# How mutations reshape a minibinder for a DUF5069 protein

The target is a bacterial DUF5069 domain-containing protein: MSMKNKGKDLTKEAPRSPHEKIGGFVIIARAIDKCRAELWGKAGEYRFDCPLDNYLFSFKGLKGADVKKFVETGASDGEIVEWVKKNGMPKTEAEIAEWSKTIAVNNYSSEPDSKSWLEGENRRLGLQKDGTLFDMLDADDATCFKGGSNVCL

The starting minibinder, our first lead, has 94 residues: MFIPYSKLSEREKRLRLREMAKEVLRRMDEELKKDPDAKEKLKEIFEEAFKRYLGDVKVDVDKAFEAFYKTYKSSSSSFFAYRFLRRKLEKVIN

The predicted pose of the binder on its target:
Amino acid sequence: MSMKNKGKDLTKEAPRSPHEKIGGFVIIARAIDKCRAELWGKAGEYRFDCPLDNYLFSFKGLKGADVKKFVETGASDGEIVEWVKKNGMPKTEAEIAEWSKTIAVNNYSSEPDSKSWLEGENRRLGLQKDGTLFDMLDADDATCFKGGSNVCL
Amino acid sequence: MFIPYSKLSEREKRLRLREMAKEVLRRMDEELKKDPDAKEKLKEIFEEAFKRYLGDVKVDVDKAFEAFYKTYKSSSSSFFAYRFLRRKLEKVIN
């Protein structure tokens, strides 16, 4: 892709943390990095439109394919966030903030199979058993990139 | 030439499982867009990939699929990146 906003090479470094907010939305910065990398052919181990991204897309009533089409135009982070706010289900700033807070602390406490999976990953990474999904993803990313290359493979 | 999984180095095994994971997820995601209740089609996809990538591995493939499918259907958490699915596949074949 010869777009002006092609982004990171995710074979060499992690996408932004799911904690990072743009326009009040968690996840979206990470999703943008993965989307750009996928369009550029440098997504490595990462998947755009994965279940994590779809927490955001479902909240906004969007389709990942339509988000990808807009990112493909070369839109900036700010332009993508404004597009996400304008399209799909309308959400107030308060609703976005509450959604972001709720999903950032998610550790699958009411979803036994996902909870069991997350506890296993937390144990592997030396994290608290009831630690959050977002913190696990940050820790896992940190173990996978050393010296500018993916060492998890 | 198609080298059996059991004869691969540890790194080559991880690469083989990663390629299997990519094929399985792409095909399963496509089927669920058509029919959210397409479990039998997903089973066929998994079994075909297992035979193609892991043909020499002696495990109960039905049981492996059920373990895989349970994770795939729940929060789909193993599918955030291919390395999570690779780790799951390693567990079900060991």
């Amino acid at each position: 892709m010869s777009m002006k906003n092609k982004g990171k090479d995710l074979t060499k470094e992690a996408p932004r943390s799911p904690h990072e907010k743009i326009g009040g939305f968690v996840i979206i910065a990470r999703a943008i990095d993965k989307c750009r990398a996928e369009l550029w052919g440098k997504a490595g181990e990462y998947r755009f439109d994965c279940p994590l991204d779809n927490y955001l897309f479902s909240f906004k009533g969007l389709k990942g394919a339509d988000v990808k089409k807009f990112v493909e135009t070369g839109a900036s982070d700010g332009e993508i966030v404004e597009w996400v706010k304008k399209n799909g289900m309308p959400k107030t700033e308060a609703e976005i903030a509450e959604w972001s807070k709720t999903i950032a602390v998610n550790n699958y406490s009411s979803e036994p199979d996902s909870k069991s999976w997350l506890e296993g990953e937390n144990r592997r990474l030396g994290l608290q058993k009831d630690g959050t999904l977002f913190d696990m993803l940050d820790a896992d990313d940190a173990t996978c990139f050393k010296g500018g290359s993916n060492v998890c493979l | 030439m198609f080298i059996p999984y059991s004869k691969l180095s540890e790194r080559e095994k991880r690469l083989r499982l990663r390629e299997m994971a990519k094929e399985v997820l792409r095909r399963m995601d496509e089927e669920l867009k058509k029919d959210p209740d397409a479990k039998e089609k997903l089973k066929e996809i998994f079994e075909e990939a297992f035979k193609r990538y892991l043909g020499d591995v002696k495990v109960d493939v039905d049981k492996a699929f059920e373990a895989f499918y349970k994770t795939y259907k729940s929060s789909s958490s193993s599918f955030f990146a291919y390395r999570f699915l690779r780790r799951k596949l390693e567990k079900v074949i060991n």

The target's site combines a hydrophobic patch (P51, L52, W117, L133, M136, L137), acidic residues (E121, D140, D141), the E45–R47 loop and a tail ending in L153. The binder meets it mainly with helix 4, the preceding loop and helix 1.

All structures and outcomes here are computed predictions, with nothing measured in a laboratory. Mutations always refer to the binder, and each variant is made from the current lead.

## S78→A, F79→D, R87→Y

Do these mutations give better predicted affinity than the current lead has?

Result: No, far poorer predicted affinity. In the lead, S78 hydrogen-bonds to target W117, F79 rests on target P51, and R87 pairs with target E121 and D140. The variant cannot be placed reliably, so which loss matters is unknown.

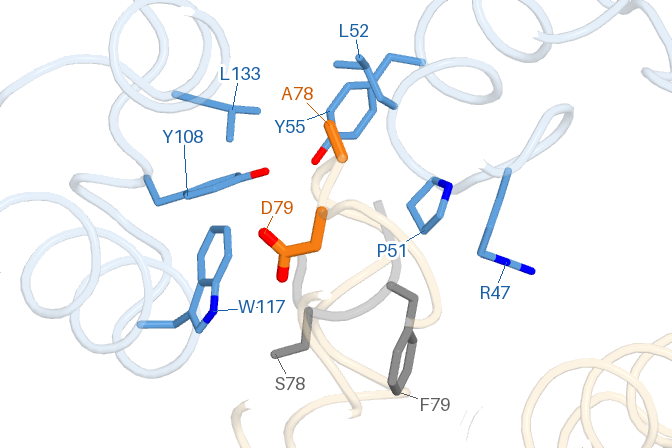
F79→D and S78→A overlaid on the earlier pose near target P51 and W117, with old side chains gray, new ones orange and target residues blue. Dashes in these pictures mark polar contacts in a single prediction; the text follows the consensus of the predictions, so the two can differ.

## K70→H, S76→F, R83→Y

If we introduce this trio, should we expect improvement?

Result: No, expect a decline. No dependable pose emerges, but removing the salt bridges from binder K70 to target D113, and from binder R83 to target D140 and D141, plausibly hurts.

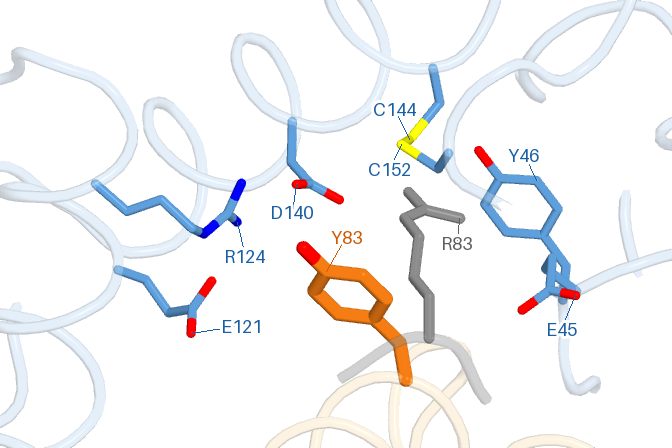
R83→Y overlaid on the earlier pose near target Y46 and D140.

## F80→M, F84→W, R86→M

How would these substitutions change engagement with the target?

Result: Predicted engagement weakens greatly. Both binder phenylalanines sit against the hydrophobic patch, and R86 hydrogen-bonds to target C152's backbone. The replacements are nonpolar, so shape may matter, though their placement is uncertain.

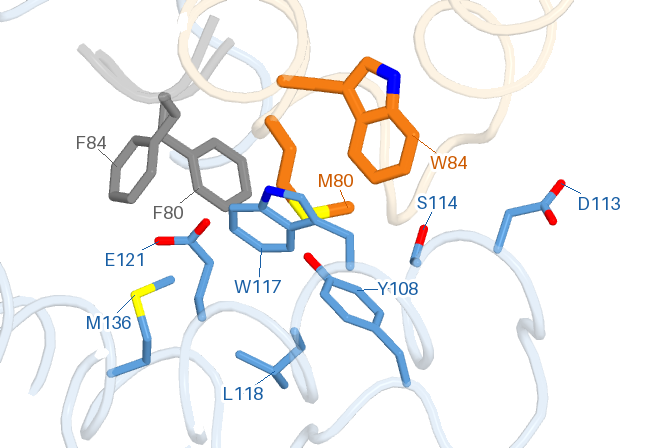
F80→M and F84→W overlaid on the earlier pose near target W117 and M136.

## Y82→H, R83→K, R87→P

Does this combination raise predicted affinity?

Result: No, predicted affinity falls steeply, with no reliable pose. Lysine keeps binder R83's charge but offers fewer hydrogen bonds, while proline removes R87's salt bridges and may distort helix 4.

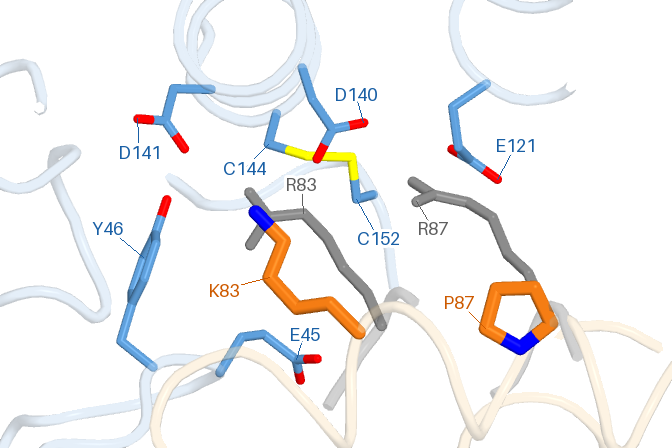
R83→K and R87→P overlaid on the earlier pose near target E121, D140 and D141.

## S77→W, A81→H, R86→V

Should we expect these changes to improve the binder?

Result: No, expect no meaningful change. Binder W77 adds contact with target S114 and H81 hydrogen-bonds to target R30, while V86 loses the bond to target C152. Gains and losses may cancel, and the starting design remains the lead.

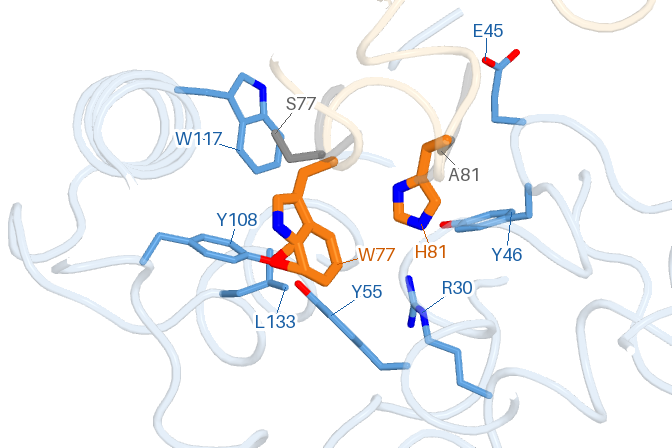
S77→W and A81→H near target R30, Y46 and W117.

## F79→I, R83→L, R87→E

What would these mutations do to engagement?

Result: Modelled engagement weakens sharply. Two binder arginines that pair with target acids disappear, and glutamate may add repulsion. Without a trustworthy pose, that remains an inference.

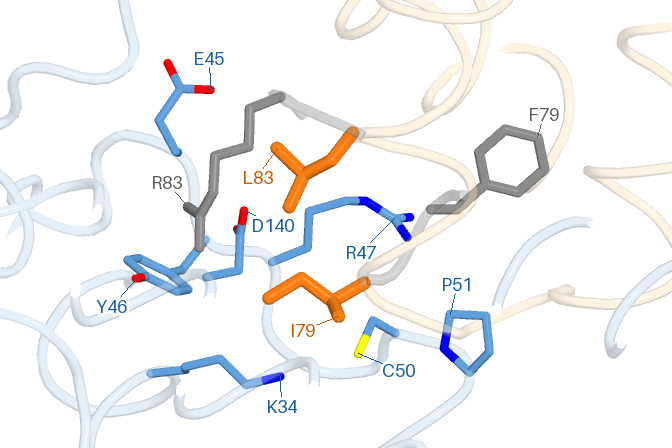
R83→L and F79→I overlaid on the earlier pose near target P51 and D140.

## F79→D, F80→S

Does this pair give better predicted affinity?

Result: Yes, far better predicted affinity, and this becomes the current lead. Binder D79 trades contact with target P51 for salt bridges to target R30 and K34. S80 gives up the hydrophobic patch and touches target Y46. Since F79→D also appears in a much poorer variant, context matters: perhaps the smaller neighbour lets the loop resettle, or S78 and R87 must stay.

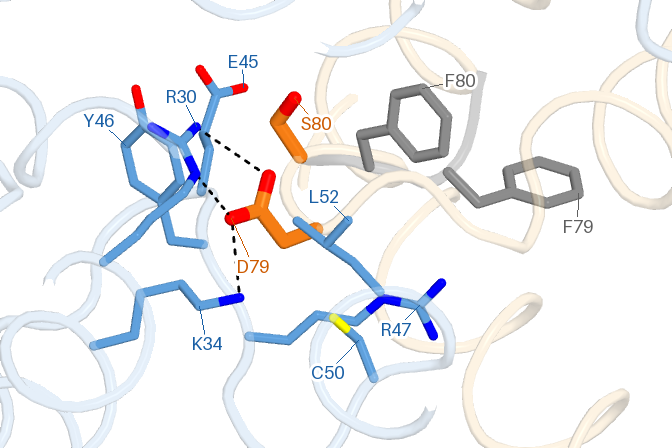
F79→D and F80→S near target R30, K34 and Y46, with the old binder overlaid on the new pose.

## R18→H, R86→L

If we replace these arginines, should we expect improvement?

Result: No, expect a large decline, with no reliable pose. Both arginines touch target L153, and binder R86 now pairs with target E45, which may make it harder to spare than before.

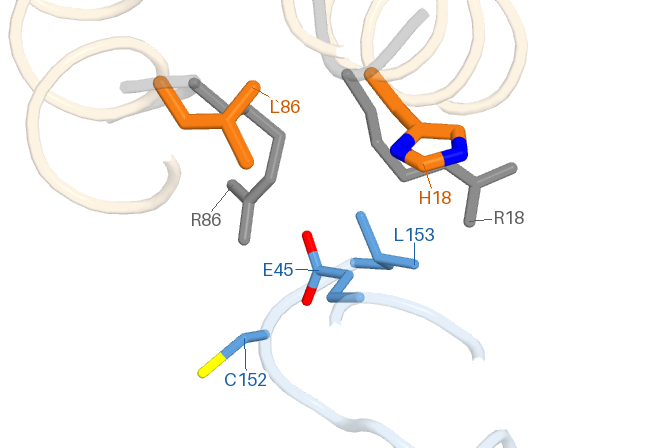
R18→H and R86→L overlaid on the earlier pose near target E45 and L153.

## S78→A, A81→L, R86→M

How would this set alter engagement?

Result: Predicted engagement weakens greatly. Binder A78 loses a backbone hydrogen bond to target R47, M86 loses the bridge to target E45, and L81 finds no steady partner. Binder R14 also releases target L153.

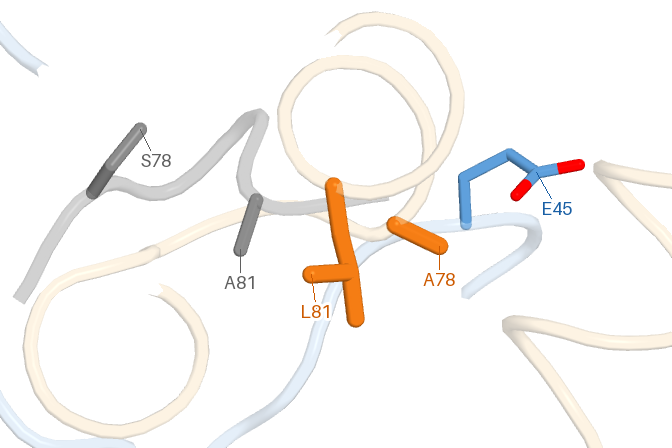
S78→A and A81→L near target E45, with the old binder overlaid on the new pose.

## K22→S, S80→H, R83→F

Does this variant beat the current lead's predicted affinity?

Result: No, predicted affinity is far poorer. Phenylalanine cannot reproduce binder R83's salt bridges to target E45, D140 and D141, and histidine may crowd the loop. The new contacts cannot be assigned.

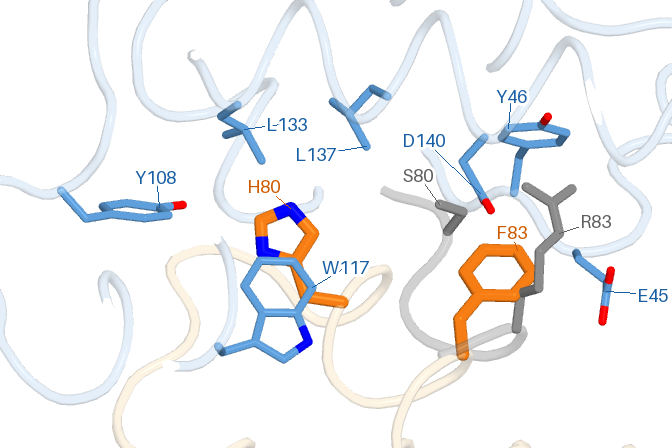
R83→F and S80→H overlaid on the earlier pose near target Y46 and D140.

## D79→T, R83→K, F84→L

Should we expect a better binder from these substitutions?

Result: No, expect a steep decline. Threonine lacks the charge that suits target R30 and K34, lysine replaces a well-connected arginine, and leucine removes a ring beside target W117. With the pose uncertain, any could be responsible.

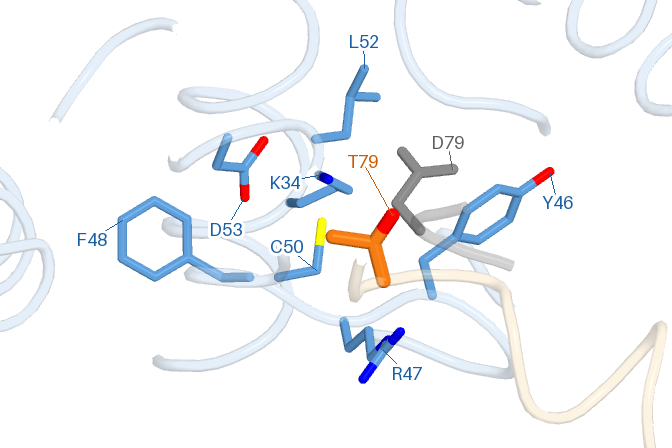
D79→T overlaid on the earlier pose near target K34 and R47.

## D29→K, D79→Y, Y82→H

How would engagement respond to this trio?

Result: It is predicted to weaken greatly. Binder K29 faces target R47 with a like charge, and Y79 abandons two salt bridges for target W117. H82 gains a backbone hydrogen bond to target E45, apparently too little compensation.

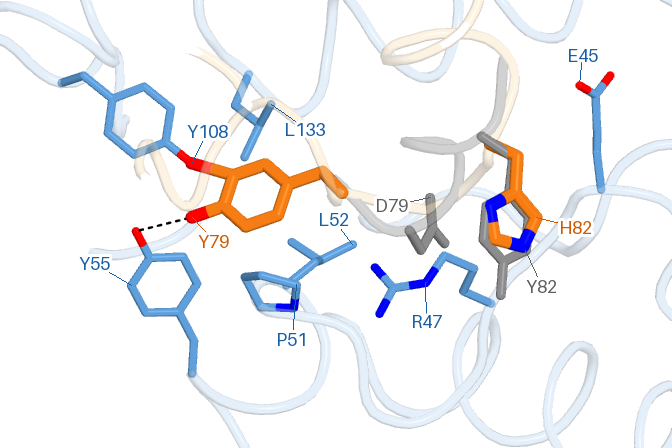
D79→Y and Y82→H near target E45, R47 and P51.

## L25→Y, S74→G, S77→Y

Do these mutations raise predicted affinity?

Result: Yes, predicted affinity improves, and all three carry forward. Binder Y77 lies against target P51, Y55 and Y108 and hydrogen-bonds to target E111. Y25 adds a hydrogen bond to target R47, while G74 keeps only its backbone bond to target S114. Tyrosine's ring and hydroxyl may suit these mixed surfaces, though no mutation is tested alone.

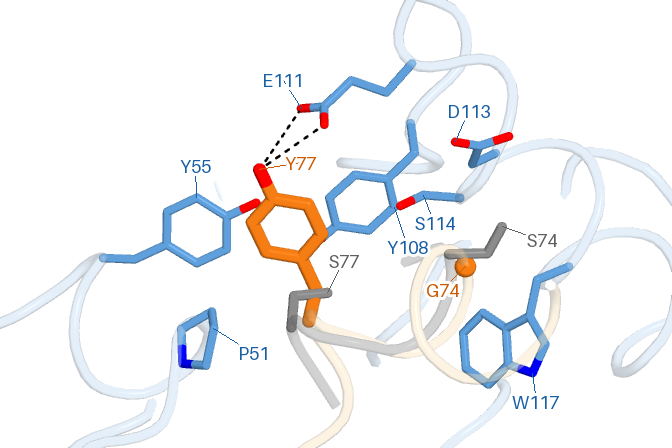
S77→Y and S74→G near target Y55, E111 and S114.

## D29→E, S78→Y, F84→N

If we make these changes, should we expect improvement?

Result: No, expect a large decline. Binder E29 keeps its salt bridge and Y78 reaches the hydrophobic patch, but N84 retains only target W117 among F84's partners. Binder Y77 also loses target E111.

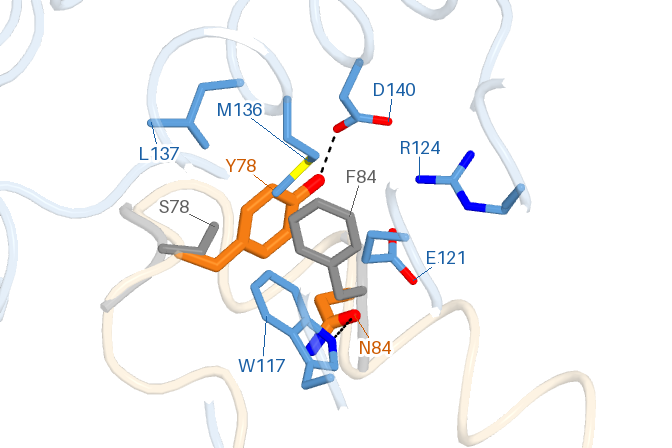
F84→N and S78→Y near target W117, M136 and D140.

## L15→I, R83→I, F84→K

What would this combination do to engagement?

Result: Computed engagement drops sharply. Binder I83 forfeits three salt bridges, and I15 loses target L153. K84 pairs with target D140 but leaves target M136, so relocating the positive charge seems an inadequate substitute.

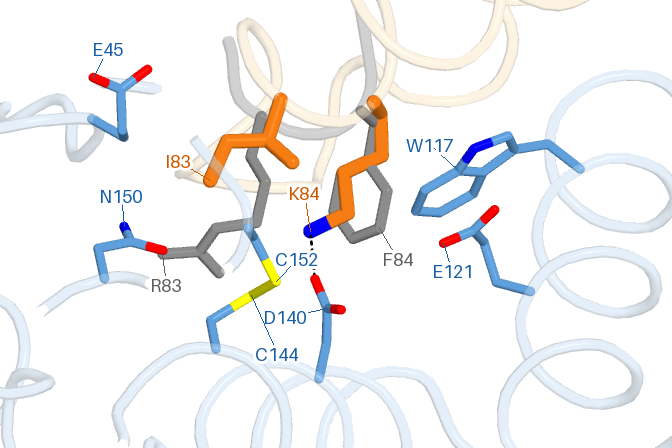
R83→I and F84→K near target E45, W117 and D140.

## K73→Q, R86→E, R87→M

Does replacing these basic residues improve predicted affinity?

Result: No, predicted affinity is much poorer. Binder Q73 still touches target D113, but E86 and M87 lose the bridges to target E45 and D140, respectively. Relieving the like-charge approach to target R124 apparently cannot compensate.

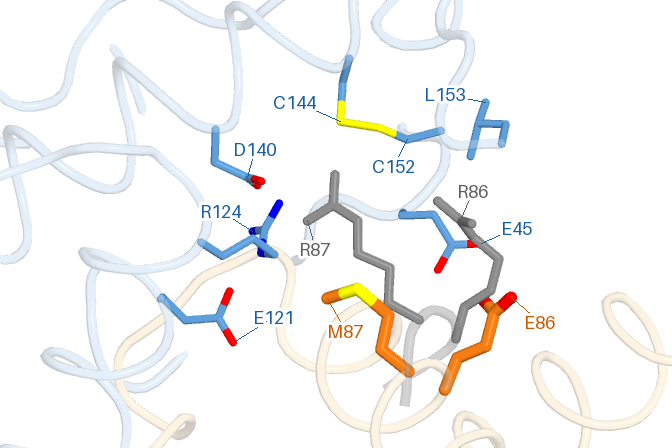
R87→M and R86→E near target E45, R124 and D140.

## R18→L, S76→Y, Y82→P

Should we expect this set to improve the binder?

Result: Yes, improvement is expected, and this becomes the current lead. Where binder S76 only grazes the surface, Y76 rests on target P51 and makes a backbone hydrogen bond to target R47. L18 still touches target E45, and P82 contacts target E45 and R47. Proline is probably tolerated because it sits near the start of its helix.

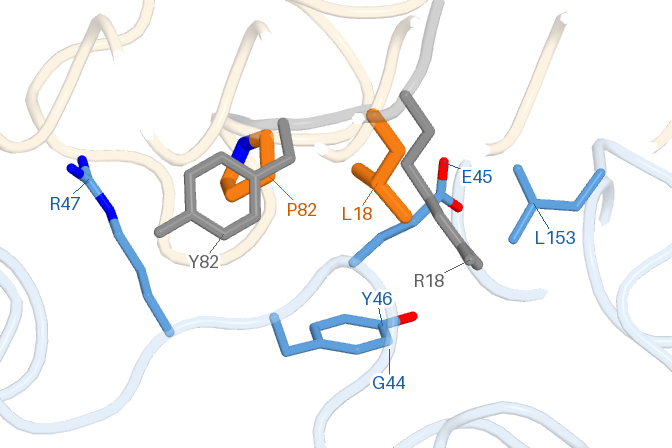
Y82→P and R18→L near target E45 and R47.

## D79→E, P82→H, F84→H

How would these mutations change engagement?

Result: Predicted engagement weakens greatly. Binder E79 keeps both salt bridges, so lost charge pairing there is no explanation. H82 scarcely reaches the target, H84 loses target M136 and D140, and Y77 loses its bond to target E111, suggesting a poorer overall fit.

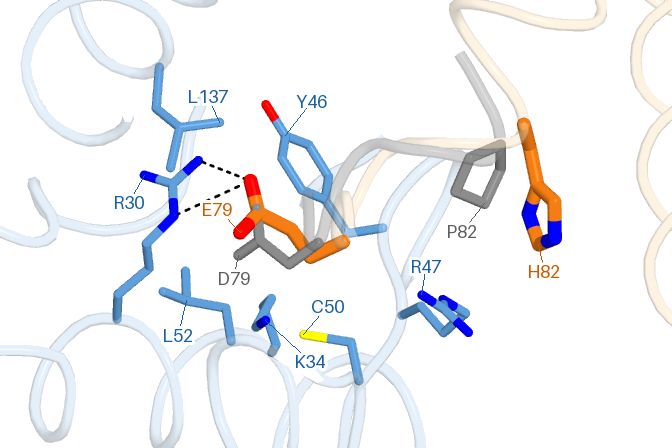
D79→E and P82→H near target R30, K34 and Y46.

## The overall best design

The best design carries R18→L, L25→Y, S74→G, S76→Y, S77→Y, F79→D, F80→S and Y82→P. It ranks far above the start, and its interface is predicted with confidence.

Its sequence is: MFIPYSKLSEREKRLRLLEMAKEVYRRMDEELKKDPDAKEKLKEIFEEAFKRYLGDVKVDVDKAFEAFYKTYKGSYYSDSAPRFLRRKLEKVIN

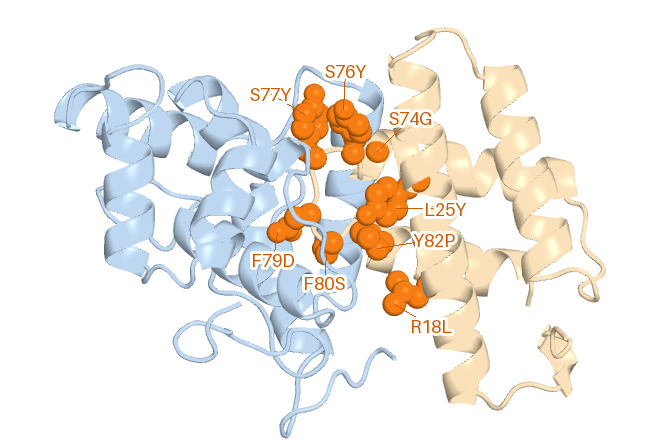
The final complex, with the target pale blue, the binder pale orange and side chains that differ from the start as orange spheres.

## What does this target want from a binder?

In the binder's loop, the predictions favor aspartate at 79, facing target R30 and K34, together with a small serine at 80. They also favor designs with tyrosines at 76 and 77, covering target P51.

On helix 4, they favor arginines at 83, 86 and 87 against target E45, D140 and D141, and phenylalanine at 84 against target W117 and M136.

They argue against stripping those charges or assuming that similar side chains are interchangeable: variants containing R83→K, D79→E or F84→W all fare far worse. Extra hydrophobic contact is no guarantee of improvement either. Because the mutations come in groups, each positional preference remains an inference.